The target was a ferredoxin from an unclassified Castellaniella, with the sequence: MYIILTSKPGVYSATIRIGGTPIETYQYLFYGRCKAVFSLVRIDADIKIDIVEDTPPHIRNVVSSKFLDHFDTLDEARAELNHLVHFGGLDAVLQRCEPSGAVA

The starting nanobody, numbered sequentially along its chain, was: EVQLVESGGGLVQPGGSLRLSCAASGFTFRRYSIAWFRQAPGKEREFVAESITVTNIDYGASVVGRFTMSRDDSKNTVYLQMNSLRAEDTAVYYCAAIPLYDPKRLEPYWGQGTLVTVSS

Here is the predicted structure of the unmutated complex.
């Protein structure tokens, strides 16, 4: 099953402790500005996700993936991303990039 | 219910100044990024400035150095101080509120806009 992790540059980062396999990563560009980074992650069971604020003191919250939407297929997760970003038709672009292996 | 109300638009001569306000209600103000956009007749809407937080403010290249955005969380209001105005700044100016912490809501809330006309 698949989940979508959201990070928002300058606000917070979502990272995986253990258990998930990042498959695809996308940048959401709104008028040329990156407003979100989405990671499509394959999981076999619910995992813990660290949400860390980007500014000091970098407050950390741990969230279970059980509170996220789950998708049976990668195509269903991709479809959800497209729905999330195609709401206004203005200069909003979803651009695929490297999986978040650089987090380490 | 989320509401954004822009004010302060008007007619001004080139080189002049105006201050726009955007009063927000119906949401927890600090949980939103607030941005200014503008749209001139017959042109696409253009990014002007964004306040992600009180101290994290970005500007579009066409306005950097001339416009200053500020944010007053106690009044749920953002301001756009526009200096050294040019004819090219003539547009309807829109306020937008973009949720910071809702991973499933990316759609901004838009105000109705305020007209700025820069003309001799």
């Amino acid at each position: 099953m698949y989940i979508i992790l959201t990070s928002k540059p300058g606000v917070y980062s979502a990272t995986i402790r253990i258990g998930g396999t990042p498959i695809e990563t996308y940048q959401y560009l709104f008028y040329g500005r990156c407003k979100a980074v989405f990671s499509l992650v394959r999981i076999d069971a619910d995992i813990k996700i660290d949400i860390v604020e980007d500014t000091p003191p970098h407050i950390r919250n741990v969230v279970s993936s059980k509170f996220l939407d789950h998708f049976d297929t990668l195509d269903e997760a991709r479809a959800e991303l497209n729905h999330l970003v195609h709401f206004g038709g203005l200069d909003a672009v979803l651009q695929r990039c490297e999986p978040s292996g650089a987090v380490a | 219910e989320v509401q954004l109300v822009e004010s302060g638009g008007g007619l001004v001569q080139p080189g002049g100044s105006l201050r726009l306000s955007c009063a927000a209600s119906g949401f927890t103000f600090r949980r939103y990024s607030i941005a200014w956009f503008r749209q001139a007749p017959g042109k696409e809407r253009e990014f002007v400035a964004e306040s992600i937080t009180v101290t994290n403010i970005d500007y579009g290249a066409s306005v950097v150095g001339r416009f200053t955005m500020s944010r007053d969380d106690s009044k749920n209001t953002v301001y756009l101080q526009m200096n050294s105005l040019r004819a090219e700044d003539t547009a309807v100016y829109y306020c937008a509120a973009i949720p910071l912490y809702d991973p499933k809501r990316l759609e901004p809330y838009w105000g109705q806009g305020t007209l700025v006309t820069v003309s001799s």

Every structure and binding outcome described here is a computed prediction, not a measurement.

## Variant 1: P103I

The predicted affinity conferred by P103I trailed that of the starting nanobody, which remained the working design. Pro103, in the binder's CDR3 loop, had rested against Thr6 on a target strand, whereas the isoleucine variant could not be placed reliably on the target. The site may have had too little room for the larger side chain.

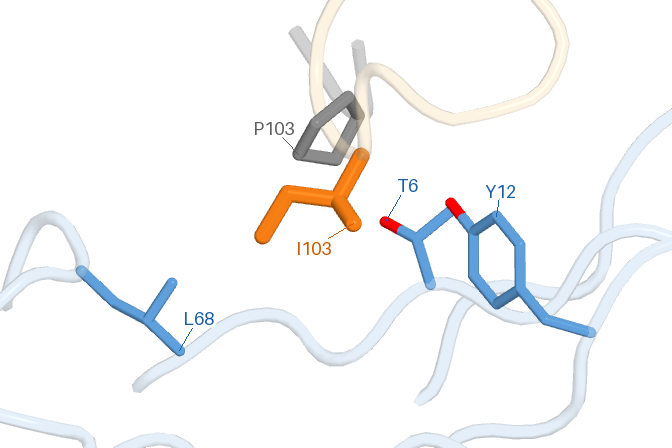
P103I beside target Thr6, Tyr12 and Leu68, with the old side chain in gray, the new one in orange and target residues in blue. Only one of the repeated predictions is pictured each time, with dashes for its possible hydrogen bonds; the discussion ignores those that don't recur across predictions.

## Variant 2: P99S

P99S was predicted to bring a gain in affinity and entered the working design. Proline and serine at this CDR3 position both made a backbone hydrogen bond to target Lys8, so the contacts did not explain the improvement.

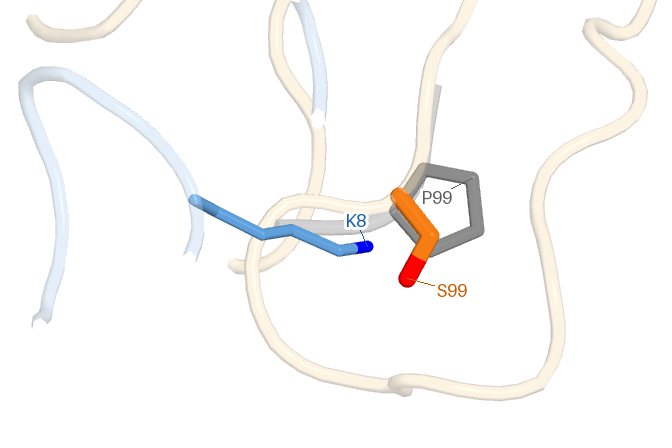
P99S shown with target Lys8.

## Variant 3: D58S

When introduced into the binder, D58S had little effect on modelled binding and was not adopted. The salt bridge from Asp58 in CDR2 to target Arg33 became a hydrogen bond from serine, and a close approach of like charges between binder Glu44 and target Asp91 disappeared. A neutral polar partner may have sufficed for Arg33, although relief of that repulsion could have masked a cost.

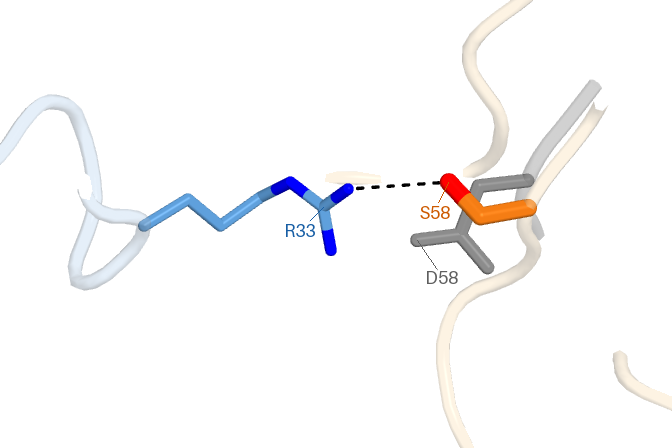
D58S next to target Arg33.

## Variant 4: E50W

The E50W variant was predicted to bind far more loosely than the working design and was discarded. Glu50 in CDR2 had formed salt bridges with target Arg33 and Lys35, and with tryptophan no dependable binding arrangement emerged. Losing the acid beside this basic patch probably contributed, as may the bulk of the indole ring.

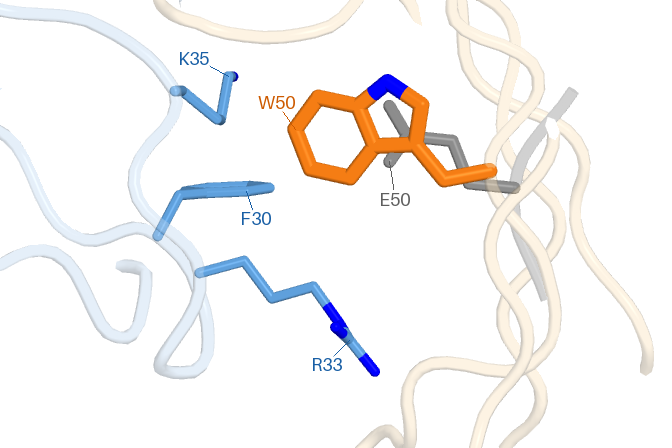
E50W among target Phe30, Arg33 and Lys35.

## Variant 5: L100K

The computed affinity with L100K exceeded that of the working design, and the change was carried forward with P99S. Like the leucine before it, Lys100 in CDR3 lay against target Val11. Lysine's aliphatic stem can preserve such packing while its charged tip faces water, which may have suited this site, but no new contact accounted for the gain.

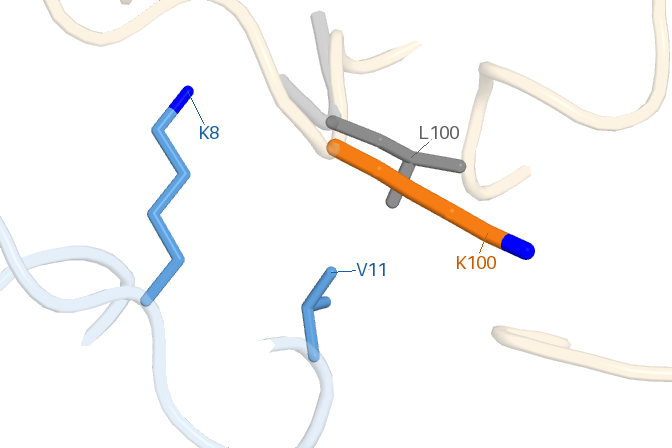
L100K with target Lys8 and Val11.

## Variant 6: Y101I

For Y101I, the prediction was a large loss of affinity, so tyrosine stayed. Tyr101 in CDR3 had packed against target Val11 and Tyr12, while isoleucine made only a backbone hydrogen bond to Tyr12. The broad aromatic ring apparently covered a surface that a shorter, branched side chain could not, despite its hydrophobicity.

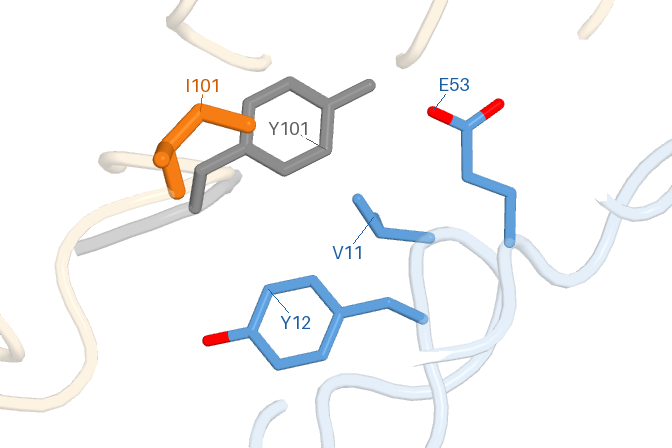
Y101I near target Val11, Tyr12 and Glu53.

## Variant 7: K100H

Introducing K100H impaired predicted binding, and lysine was retained. Histidine kept the contact with target Val11 and added a backbone hydrogen bond to target Lys8, so the contacts gave no reason for the decline. One possibility was that this position preferred a flexible, charged side chain to a largely neutral ring.

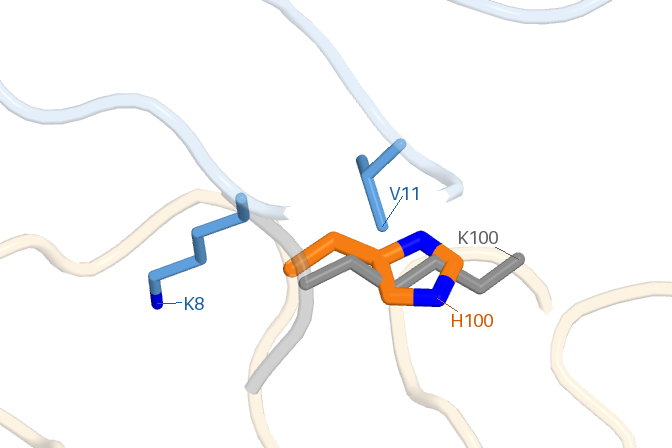
K100H beside target Lys8 and Val11.

## Variant 8: S99P

The S99P reversion was modelled as roughly on par with the working design, which kept serine. The backbone hydrogen bond from position 99 to target Lys8 persisted, and binder Arg105 gained one to the same residue. Serine's earlier advantage was thus not evident once Lys100 was present, suggesting that it depended on the neighbouring sequence.

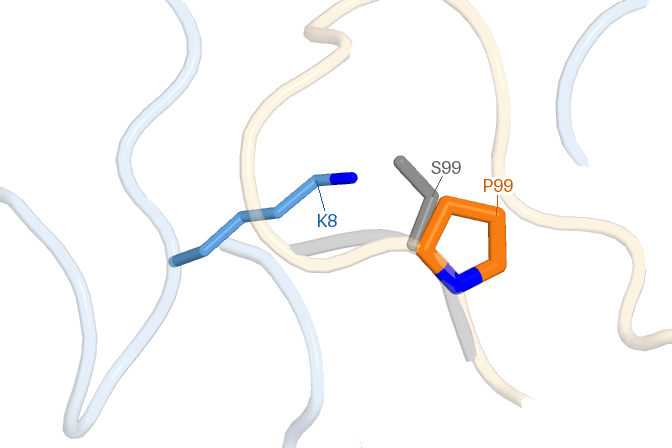
S99P alongside target Lys8.

## Variant 9: P108H

Predicted affinity with P108H fell below that of the working design, and the change was dropped. Pro108 in CDR3 had touched both Phe30 and Phe87 of the target, but histidine reached only Phe30. New backbone hydrogen bonds, from binder Tyr101 to target Tyr12 and binder Arg105 to target Lys8, did not compensate. The compact, nonpolar proline seemed better matched to these aromatic rings.

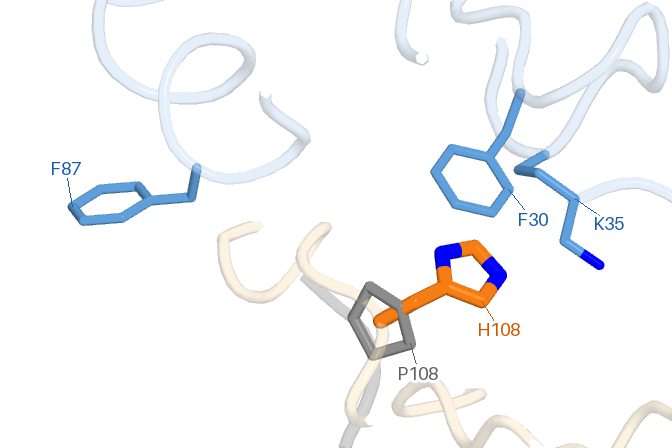
P108H with target Phe30, Lys35 and Phe87.

## Variant 10: L106A

L106A was expected to cost a great deal of affinity and was rejected. Leu106 in CDR3 had nestled among Tyr28 and Phe38 on the target's strands and its helical residues Leu84, Val85 and Phe87. The alanine variant yielded no trustworthy model of the complex. A methyl group presumably could not fill this hydrophobic pocket, which pointed to leucine as an anchor of the interface.

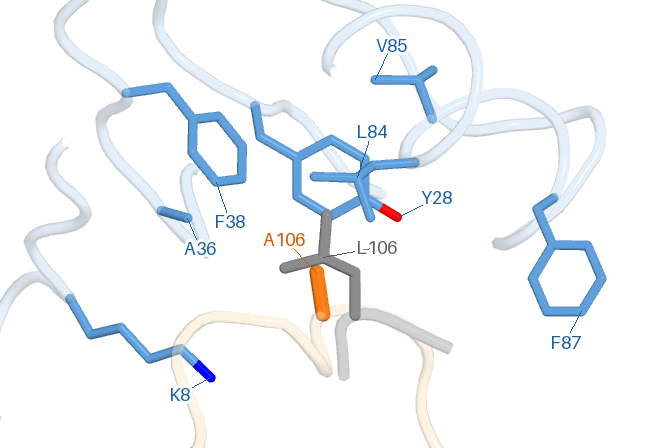
L106A amid target residues including Tyr28, Phe38, Leu84, Val85 and Phe87.

## Variant 11: K104V

Placed in the working design, K104V weakened computed binding and was not kept. Lys104 in CDR3 had paired with Asp69 in a target loop while also leaning on target Leu84. Valine preserved the nonpolar contact but could not form the salt bridge, whose loss was the likely cause.

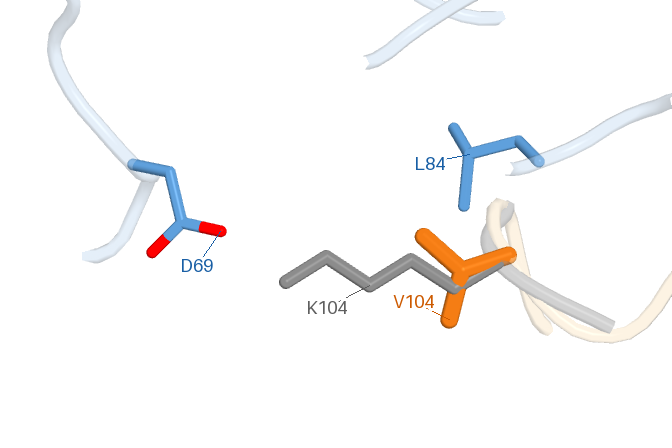
K104V near target Asp69 and Leu84.

## Variant 12: K100S

The K100S variant was predicted to be a looser binder than the working design, so Lys100 remained. Serine still contacted target Val11. Elsewhere, binder Ile98 gained packing against target Phe30, and binder Tyr101 and Leu106 gained backbone hydrogen bonds to target Tyr12 and Tyr28, respectively. These additions left the loss unexplained. Lysine had now outperformed leucine, histidine and serine, perhaps through its combination of length and charge.

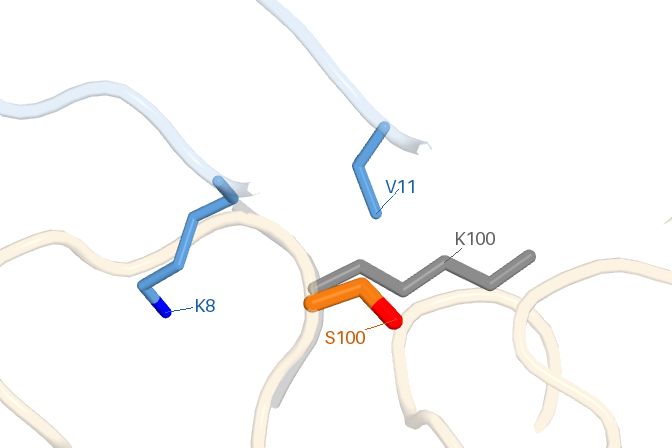
K100S shown with target Lys8 and Val11.

## Variant 13: L106I

The modelled affinity conferred by L106I fell short of the working design's, and leucine was kept. Isoleucine held on to target Tyr28 and Phe38 but lost Leu84, Val85 and Phe87, while binder Arg105 gained a backbone hydrogen bond to target Lys8. Because the side chains are isomers, shape was the probable cause: branching nearer the backbone appeared to leave the helical side of the pocket uncovered.

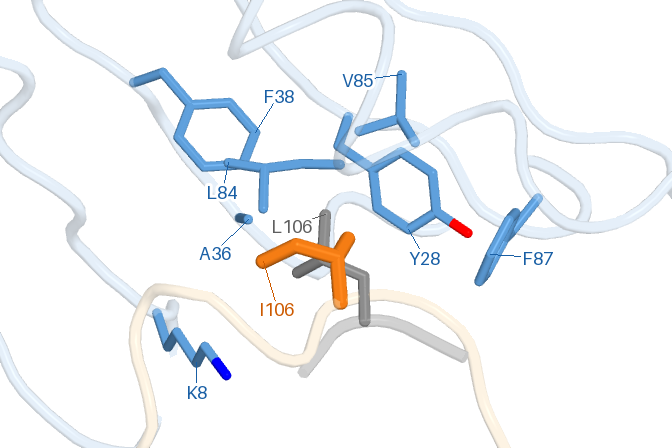
L106I with surrounding target residues, including Tyr28, Phe38, Leu84, Val85 and Phe87.

## Variant 14: P103T

P103T made no real difference to predicted affinity and was not taken up. Threonine sat against target Thr6 as proline had. Binder Lys100 gained a backbone hydrogen bond to target Lys8, and binder Lys104 lost its contact with target Leu84. Set beside P103I, this suggested that modest size mattered more here than the proline ring itself.

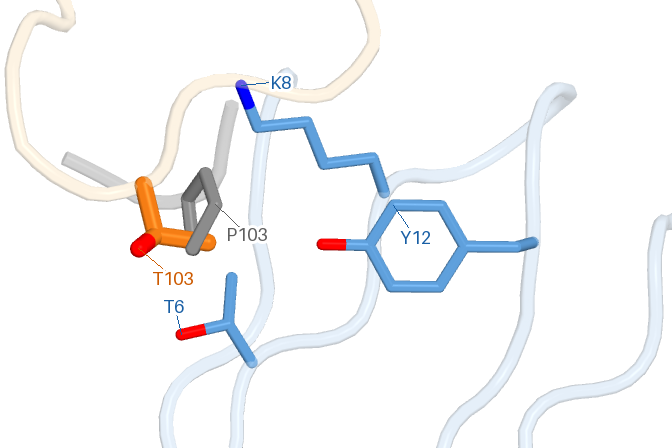
P103T beside target Thr6, Lys8 and Tyr12.

## Variant 15: I98E

When introduced into the binder, I98E improved predicted binding, and it joined P99S and L100K in the working design. Ile98 in CDR3 had simply rested against target Lys35, whereas glutamate formed a salt bridge with it. The gain plausibly came from giving that lysine, already paired with binder Glu50, a further partner of opposite charge.

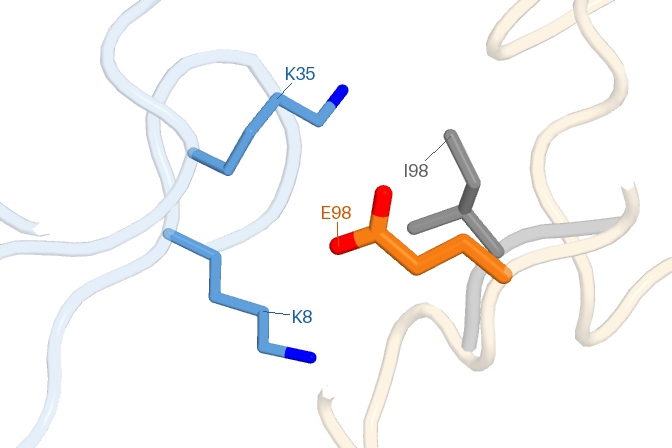
I98E with target Lys8 and Lys35.

## Variant 16: L106Q

The L106Q variant was computed to bind less tightly than the updated working design and was set aside. Glutamine retained contact with target Phe38 and Leu84 and hydrogen-bonded to Lys8, but gave up Tyr28 and Phe87. Target Lys8 also gained a salt bridge with binder Glu98 and lost its backbone hydrogen bond with binder Ser99. The new polar interactions seemingly could not replace leucine's packing against the aromatic rings.

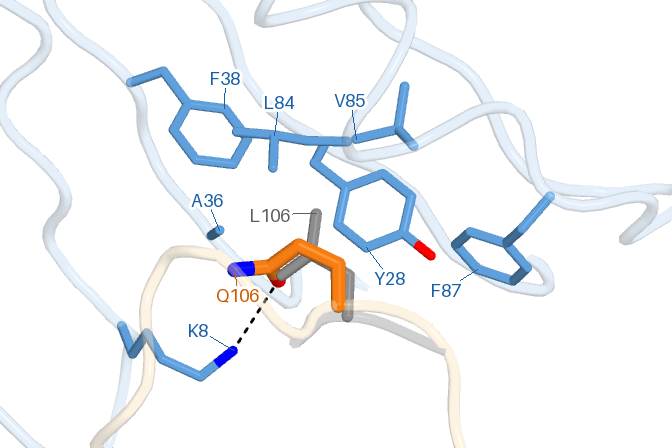
L106Q among target residues including Lys8, Tyr28, Phe38, Leu84 and Phe87.

## Variant 17: K104W

With K104W, expected affinity lagged behind that of the working design, which kept lysine. Tryptophan maintained the contact with target Leu84 but lost the salt bridge to target Asp69. Both a small and a large hydrophobic residue had now fared worse here, strengthening the inference that the positive charge mattered.

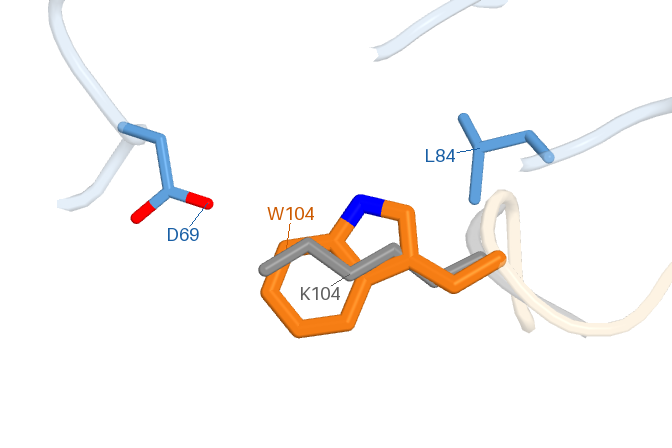
K104W next to target Asp69 and Leu84.

## Variant 18: E107I

The prediction for E107I was a loss of affinity, and the change was not retained. Both glutamate and isoleucine at this CDR3 position lay against target Phe87, but in the variant the neighbouring binder Pro108 no longer did. The branched side chain may have shifted the loop, removing the same contact that was lost with P108H.

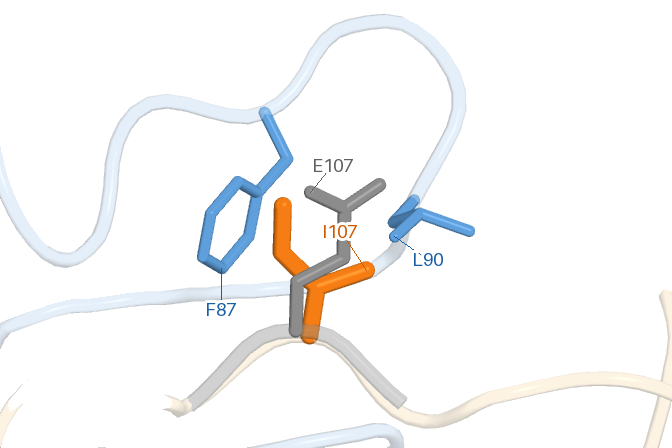
E107I near target Phe87 and Leu90.

## Variant 19: D102N

Introducing D102N left modelled binding essentially unchanged, and aspartate stayed. Asp102 in CDR3 had made a backbone hydrogen bond to target Lys8, whereas asparagine had no persistent contact with the target. Binder Glu98 gained a salt bridge to Lys8, which may have offset the loss.

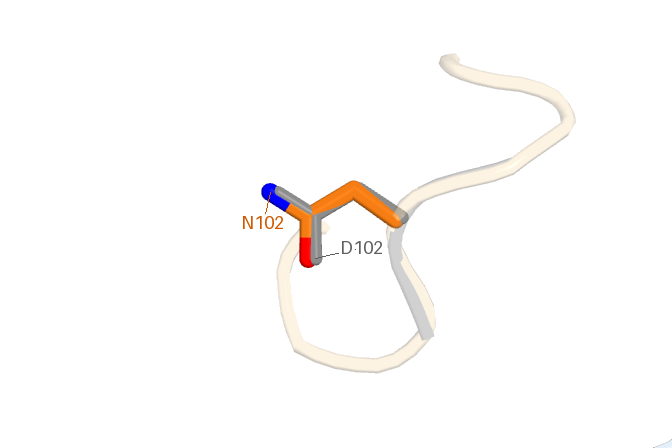
D102N, with no target residue close enough to be drawn.

## The resulting design and the target's preferences

The best design overall carried I98E+P99S+L100K. It was predicted to bind far better than the starting nanobody, and its interface was modelled with confidence.

Its sequence was: EVQLVESGGGLVQPGGSLRLSCAASGFTFRRYSIAWFRQAPGKEREFVAESITVTNIDYGASVVGRFTMSRDDSKNTVYLQMNSLRAEDTAVYYCAAESKYDPKRLEPYWGQGTLVTVSS

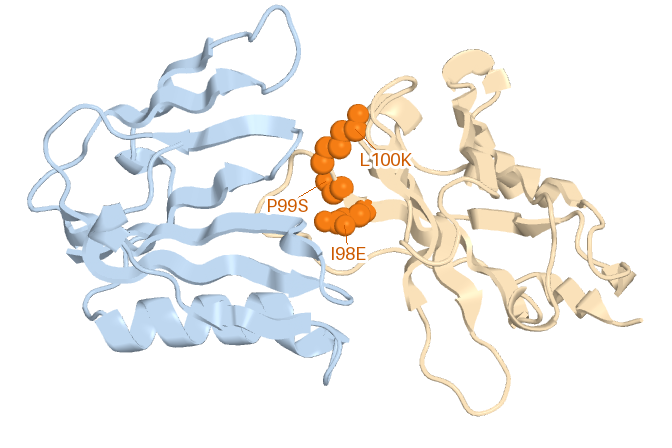
The whole final complex, with the target in pale blue, the binder in pale orange and the side chains of I98E+P99S+L100K as orange spheres.

The predictions favored a binder whose CDR3 closely fitted the target's nonpolar surfaces. Position 106 called for leucine in the pocket formed by target Tyr28, Phe38, Leu84 and Phe87, and position 101 for tyrosine's ring against target Val11 and Tyr12. Binder Pro108 suited target Phe30 and Phe87, with Glu107 beside it. The binder's framework residues Phe37, Arg45, Phe47 and Trp110 packed around target Phe30, Tyr31 and Arg33, but their importance was not tested.

The predictions also favored complementary charges, namely acids at binder positions 50 and 98 for the basic patch of target Arg33 and Lys35, and lysine at 104 for target Asp69. Lysine was the best residue tried at 100, although it formed no salt bridge with the target. There was more latitude elsewhere in the binder, which tolerated serine at 58, asparagine at 102, threonine at 103 and, alongside Lys100, either serine or proline at 99.

The changes most strongly disfavored were alanine at 106, isoleucine at 101 and tryptophan at 50. The predictions also argued against a polar or differently branched residue at 106, a hydrophobic one at 104, isoleucine at 103 or 107, and histidine at 108. Throughout, they favored matching the target's shape and charge over adding hydrophobic bulk.